Side-chain replacements in a minibinder against a clostridial AbiEii/AbiGii toxin family protein

A proline in a short loop marked the binding site on the target, a nucleotidyl transferase of the AbiEii/AbiGii toxin family from Clostridia. Beside it lay a partly hydrophobic helix bordered by charged residues. All structures and outcomes here were computed, with the effect of each change inferred from prediction and not measured.

Target sequence: MLDNLFRRAFRIIDASGIPEDEWAFGGGTVVALRFRHRESVDVDVFLSDAQLLTLLSPRLNEEAAAMTGDYVEMPHFVKLRFPEGEIDFIIAPCLTEICRERGTFVNREAWVETPEEIVIKK

Starting binder, 89 residues: GEIEEFMEKFFEKLVKAYGDKKKFKEKVEEFSKISEKEFREQGFDDDAVYILQLFLLRFPLNDNFKSEKKQFNLFRIVLKRILKRIKRQ

The binder met the target through its third and fourth helices and the loop joining them. From helix 3, L54, L57 and R58 gathered around the proline, target P75, joined by the binder's loop residue L61. Helix 4 lay across target L52, T54 and L55, with salt bridges to target E22 and E62 at either end. Each variant was compared with the reference, the best design up to that point.

I77L/R85D was evaluated for binding, and the prediction was strongly unfavorable. No reliable pose emerged. In helix 4, I77 had only grazed target L55, whereas R85 had hydrogen-bonded to the backbone of target R59. Aspartate is shorter and cannot donate that bond, a plausible cause of the loss, although the replacements were not separated. The starting design remained the reference.

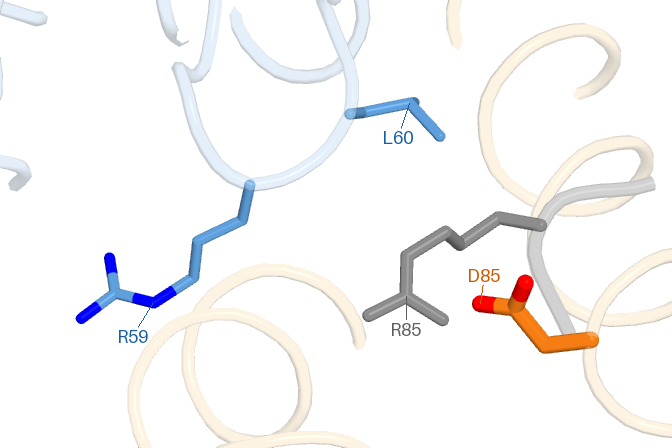
R85D near target R59 and L60, with the variant laid onto the earlier pose; in close-ups the old side chain is gray, the new one orange and target residues blue. Only one of the repeated predictions is pictured each time, with dashes for its possible hydrogen bonds; the text follows the consensus of the predictions, so the two can differ.

Q71V/R88K left the modelled complex about as stable as before, and was not retained. Both positions lay in helix 4. Valine gave up the faint contact of Q71 with target D49, while lysine preserved the salt bridge from position 88 to target E62. Either long, positive side chain apparently served there.

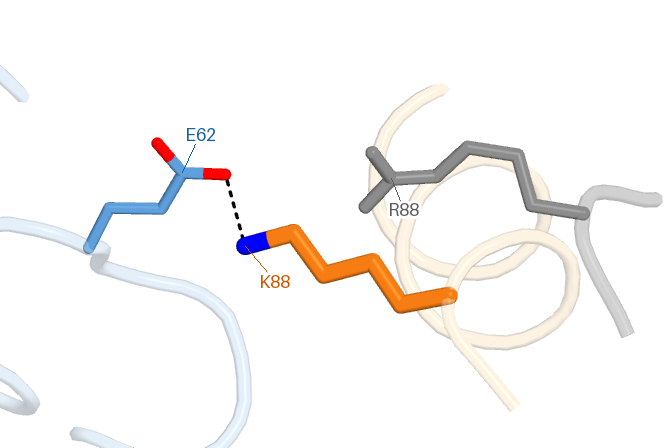
R88K beside target E62, with the old binder laid onto the new pose.

F55D/N62R, placed in the reference, left predicted binding roughly where it was. In helix 3, aspartate traded the packing of F55 against target Q51 for side-chain hydrogen bonds to target Q51 and T54. In the loop, arginine turned a hydrogen bond with target D49 into a salt bridge. These polar contacts brought no net benefit, perhaps because they displaced water, and the reference stood.

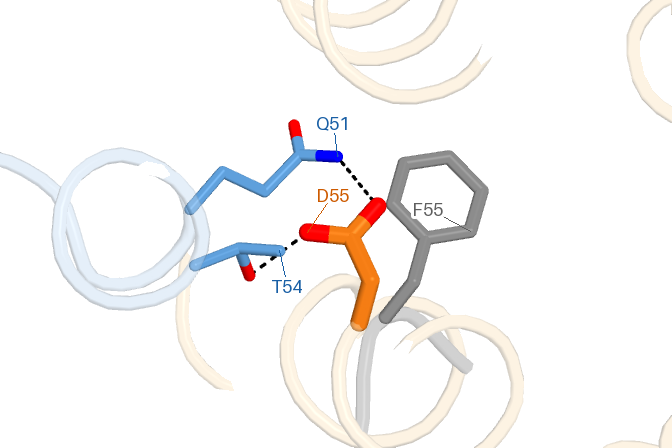
F55D beside target Q51 and T54.

With R58M/R81L introduced, predicted affinity fell sharply and no dependable pose remained. R58 had rested against target A50, L53 and P75 while hydrogen-bonding to target T54 and the backbone of M74 and P75. In helix 4, R81 had bonded to the backbone of target A15 and S16. Methionine and leucine can pack but cannot donate such bonds, which probably explained the result. Both arginines were kept.

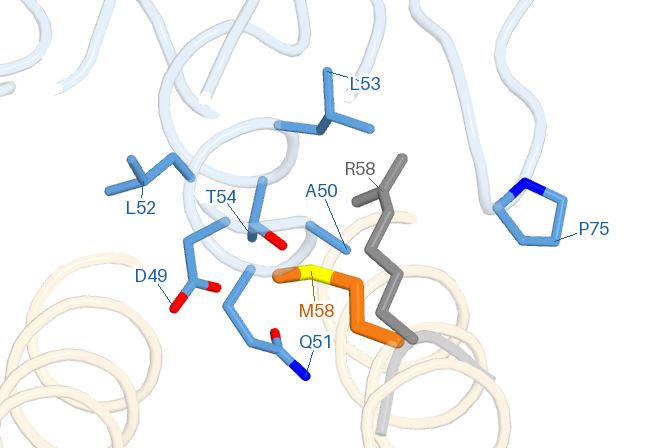
R58M among target residues D49 to T54 and P75, with the variant laid onto the earlier pose.

For S32A/N62Q, the prediction was favorable, and this variant became the reference. Position 32, in helix 2, had no lasting target contact with either side chain. Glutamine lost the hydrogen bond of N62 to target D49 and only brushed D49 and Q51, while binder Y50 gained packing and a backbone hydrogen bond at target E73. The local contacts did not explain the gain; alanine may have stabilized its helix.

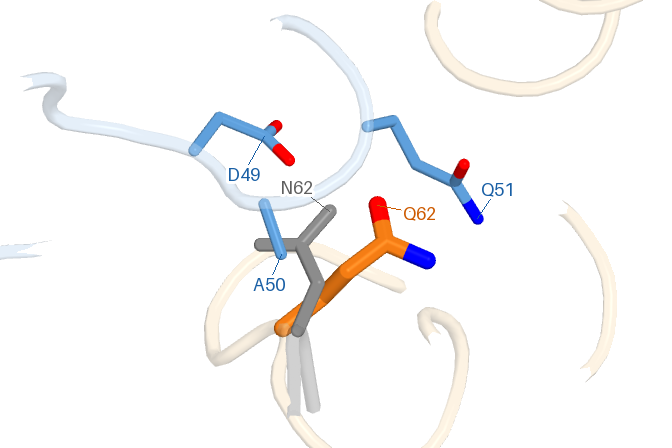
N62Q near target D49, A50 and Q51.

F55H/I82L stabilized the modelled complex and was carried forward. Histidine kept a ring against target Q51, as phenylalanine had, and added packing and a hydrogen bond with target T54. In helix 4, leucine lay against target L60 just as isoleucine had. A polar ring seemed suited to the glutamine and threonine facing position 55, though either replacement could have contributed.

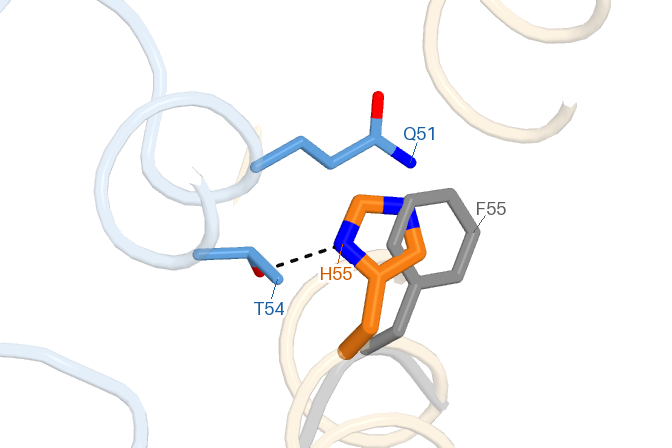
F55H beside target Q51 and T54.

D47E/R58N shifted predicted binding far in the unfavorable direction, leaving no credible pose, and was discarded. D47, in helix 3, had formed a salt bridge with target R59, and glutamate retained the necessary charge. The likelier cause was asparagine at position 58, which is polar but too short to reproduce the packing and hydrogen bonds of arginine.

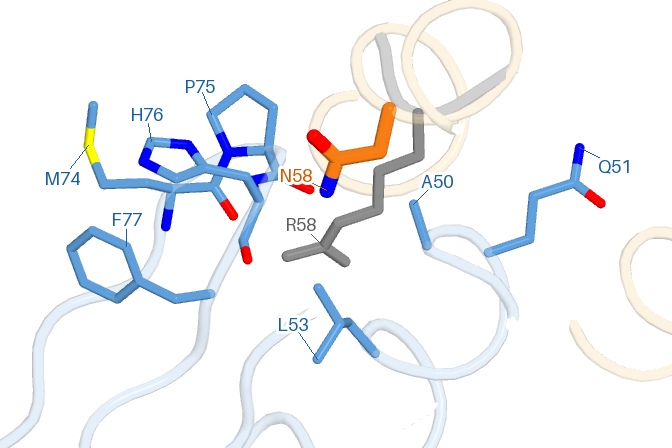
R58N near target A50, Q51, L53 and M74 to F77, with the variant laid onto the earlier pose.

With Q62K/L82D, expected affinity dropped steeply, and the model could not place the binder with confidence. Q62 had touched target Q51, and L82 had packed against target L60. Because a positive residue at position 62 had been tolerated in F55D/N62R, suspicion fell mainly on L82D, which put a charge at a hydrophobic contact. Neither replacement was kept.

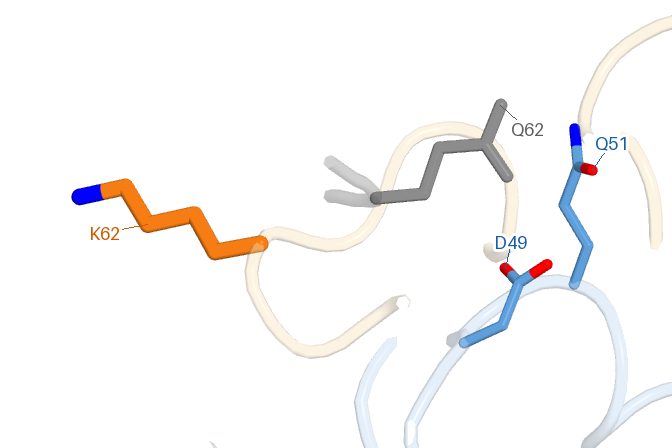
Q62K near target D49 and Q51, with the variant laid onto the earlier pose.

The computed verdict on I51Y/Q71E was strongly unfavorable, and the reference was unchanged. In helix 3, I51 had fitted against target T54, S57 and R59. Tyrosine hydrogen-bonded to target S57 and reached L60 but left T54. Glutamate at position 71 bonded to target Q51, yet sat close to the like charge of target D49. Repulsion, the bulk of the ring, or both may have outweighed the new bonds.

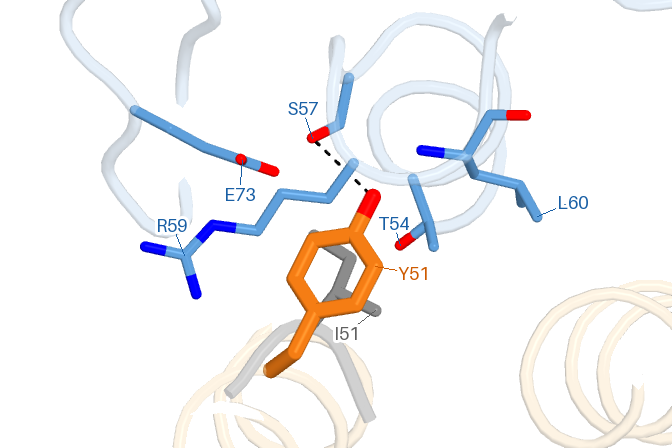
I51Y among target T54, S57, R59, L60 and E73.

R58V/K66H destabilized the predicted complex and was dropped. Valine retained only the contact with target P75, losing the arginine's hydrogen bonds and remaining packing. In the binder's loop, histidine gave up the salt bridge from K66 to target E22. Binder L54 and L57 also slipped off target E73 and P75, respectively, suggesting a looser fit around the proline.

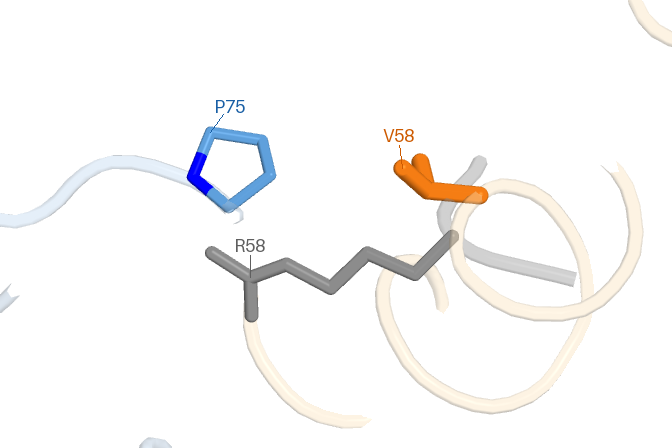
R58V beside target P75, with the old binder laid onto the new pose.

Placed in the reference, L61E/L74Y moved predicted binding unfavorably and was not adopted. L61 had covered target A50, P75 and H76, but glutamate touched only H76. In helix 4, tyrosine kept the contacts of L74 with target Q51 and L52 while losing target L55. Both replacements thus gave up hydrophobic packing, a likely reason for the decline.

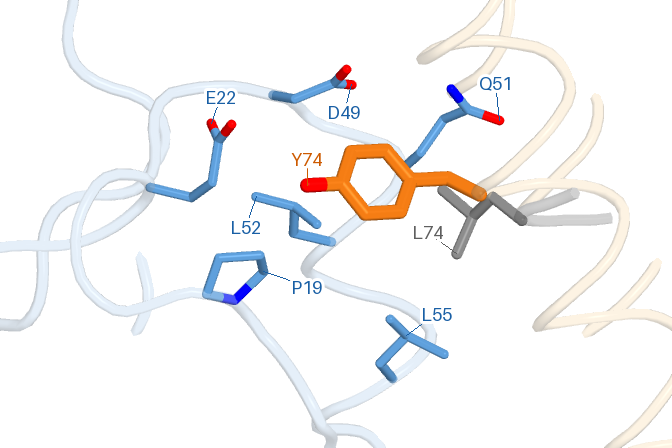
L74Y among target P19, E22, D49, Q51, L52 and L55.

With H55F/L61Q, modelled affinity fell by a large margin, so the reference was retained. Phenylalanine still packed against target Q51 and T54 and made a backbone hydrogen bond to Q51, but lacked the histidine's bond to T54. Glutamine at position 61 made no sustained contact. Since earlier references had accommodated F55, removal of the leucine from target P75 probably mattered more.

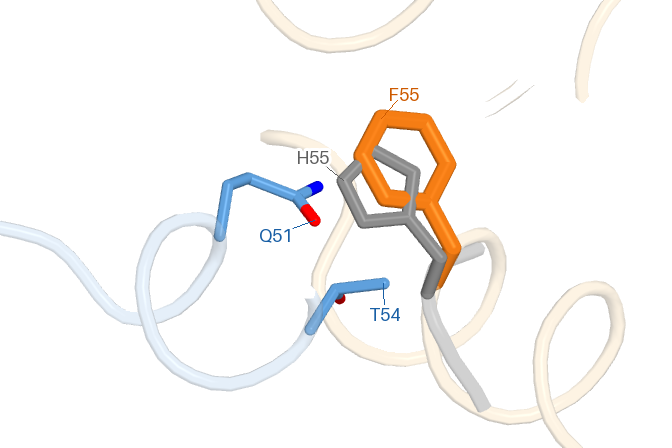
H55F beside target Q51 and T54.

I51V/L74N was evaluated next, and the prediction was favorable, making it the new reference. The smaller valine left target T54 and S57 and packed against R59 and L60. Asparagine exchanged the leucine's contacts with target L52 and L55 for hydrogen bonds to D49 and Q51. Binder I77 now covered target L55, and binder K70 gained a salt bridge to target D49. A small amide appeared to suit this polar edge, although its effect was not isolated from that of valine.

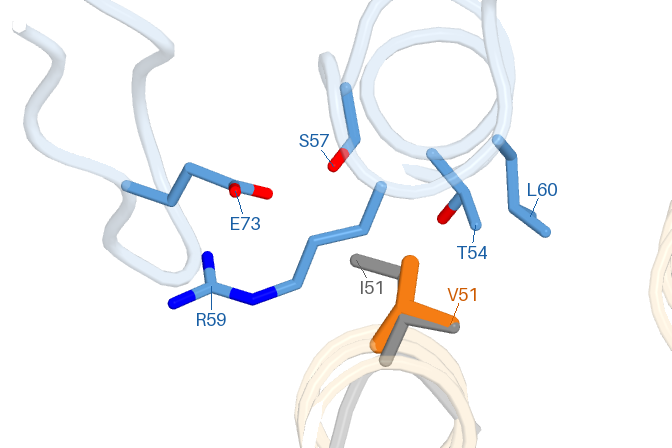
I51V among target T54, S57, R59, L60 and E73.

The computed outcome of R58A/L61H was a greatly destabilized complex, and the variant was set aside. Alanine touched only target A50, forfeiting the arginine's hydrogen bonds. Histidine stayed against target P75 and H76 but lost A50. New hydrogen bonds from binder H55 and Q62 evidently did not make up for the thinner coverage around the proline.

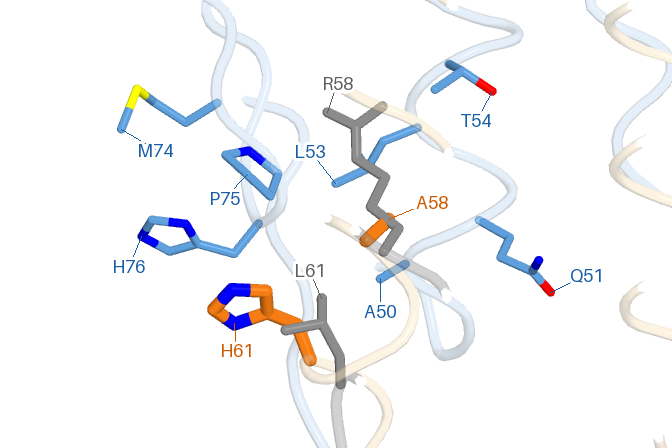
R58A/L61H among target A50, Q51, L53, T54 and M74 to H76.

L57I/R81Y shifted predicted binding markedly for the worse and was not carried forward. Isoleucine maintained the contact of L57 with target P75. Tyrosine packed against target L55 and L60 and bonded to the backbone of L60, but abandoned the bonds from R81 to target A15 and S16. Backbone carbonyls near a helix end suit arginine, so their loss was the more apparent cause.

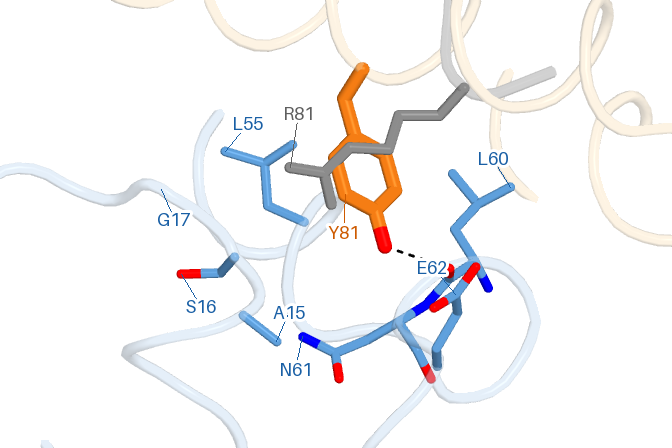
R81Y among target A15, S16, G17, L55, L60, N61 and E62.

When Y50W/K70T was introduced, predicted affinity fell substantially, and the reference stood. In helix 3, tryptophan packed against target R59 and E73 but lost the tyrosine's hydrogen bond to the E73 backbone. In helix 4, threonine gave up the salt bridges from K70 to target E22 and D49. As an earlier reference had improved while losing the Y50 bond, the missing positive charge may have been the greater cost.

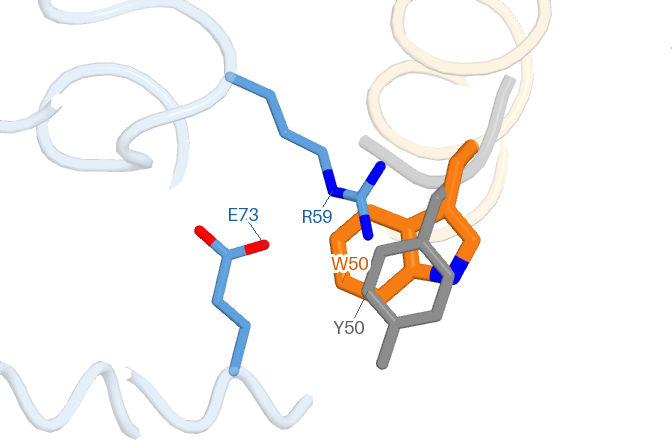
Y50W beside target R59 and E73.

For R58A/L61E, the prediction was strongly unfavorable, with no trustworthy pose, and the variant was rejected. It removed both the hydrogen bonds of R58 and the hydrophobic cover that L61 gave target A50 and P75. R58A/L61H had at least yielded a pose, hinting that glutamate suited this patch even less than histidine.

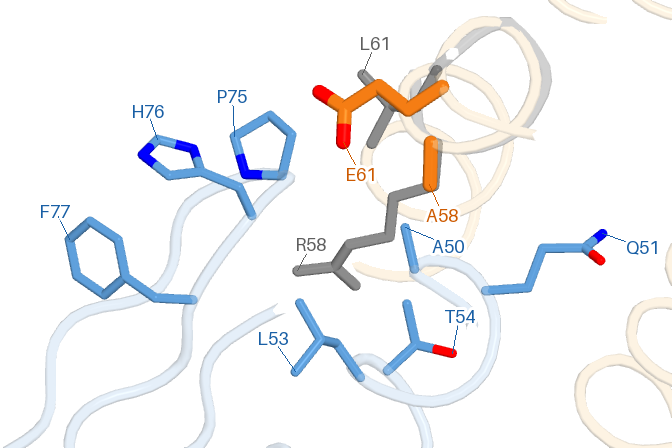
R58A/L61E near target A50, Q51, L53, T54 and P75 to F77, with the variant laid onto the earlier pose.

D47N/H55N greatly destabilized the modelled complex and was not kept. Asparagine at position 47 reduced the salt bridge with target R59 to a neutral hydrogen bond. At position 55, it still bonded to target T54 but lost the ring's packing against Q51 and T54. The small aspartate had been tolerated at 55 in an earlier background, so the lost charge at 47 was a plausible, unproven cause.

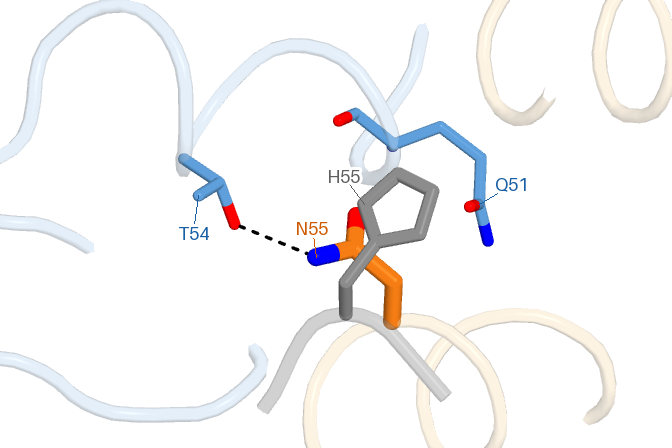
H55N beside target Q51 and T54.

The best design overall carried S32A/I51V/F55H/N62Q/L74N/I82L. It was predicted to bind far better than the starting design, with a confidently modelled interface.

Final binder: GEIEEFMEKFFEKLVKAYGDKKKFKEKVEEFAKISEKEFREQGFDDDAVYVLQLHLLRFPLQDNFKSEKKQFNNFRIVLKRLLKRIKRQ

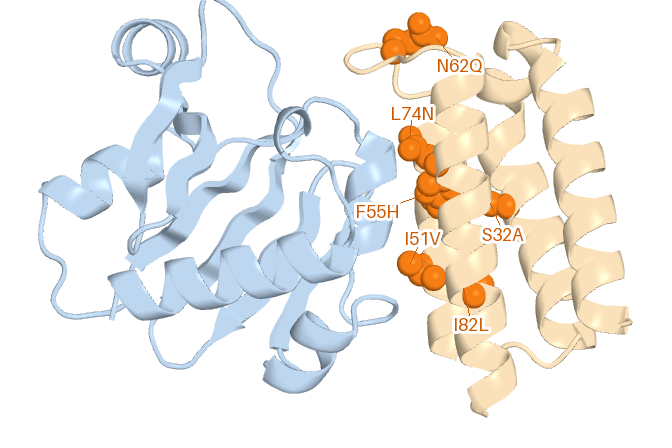
The final complex, with the target in pale blue, the binder in pale orange and side chains that differ from the start as orange spheres.

Taken together, the predictions favored a binder that enclosed target P75 with leucines at 54, 57 and 61 and an arginine at 58 whose tip bonded to target T54 and the loop backbone. Every variant that replaced R58 or L61 fared worse, as did those that replaced R81 or R85, the other arginines bonded to target backbone. Because replacements came in pairs, these assignments remained inferences.

Around that center, the predictions favored complementary charges: aspartate at binder position 47 for target R59, lysine at 70 for target E22 and D49, and arginine or lysine at 88 for target E62. They also favored compact hydrophobic residues at 51 and 82 against target L60, tyrosine at 50, histidine at 55 facing target Q51 and T54, and asparagine at 74 facing target D49 and Q51. The changes to avoid, by the same predictions, were shorter side chains at 58, polar ones at 61, bulky rings at 51 or 74, and acids at 71, 82 or 85.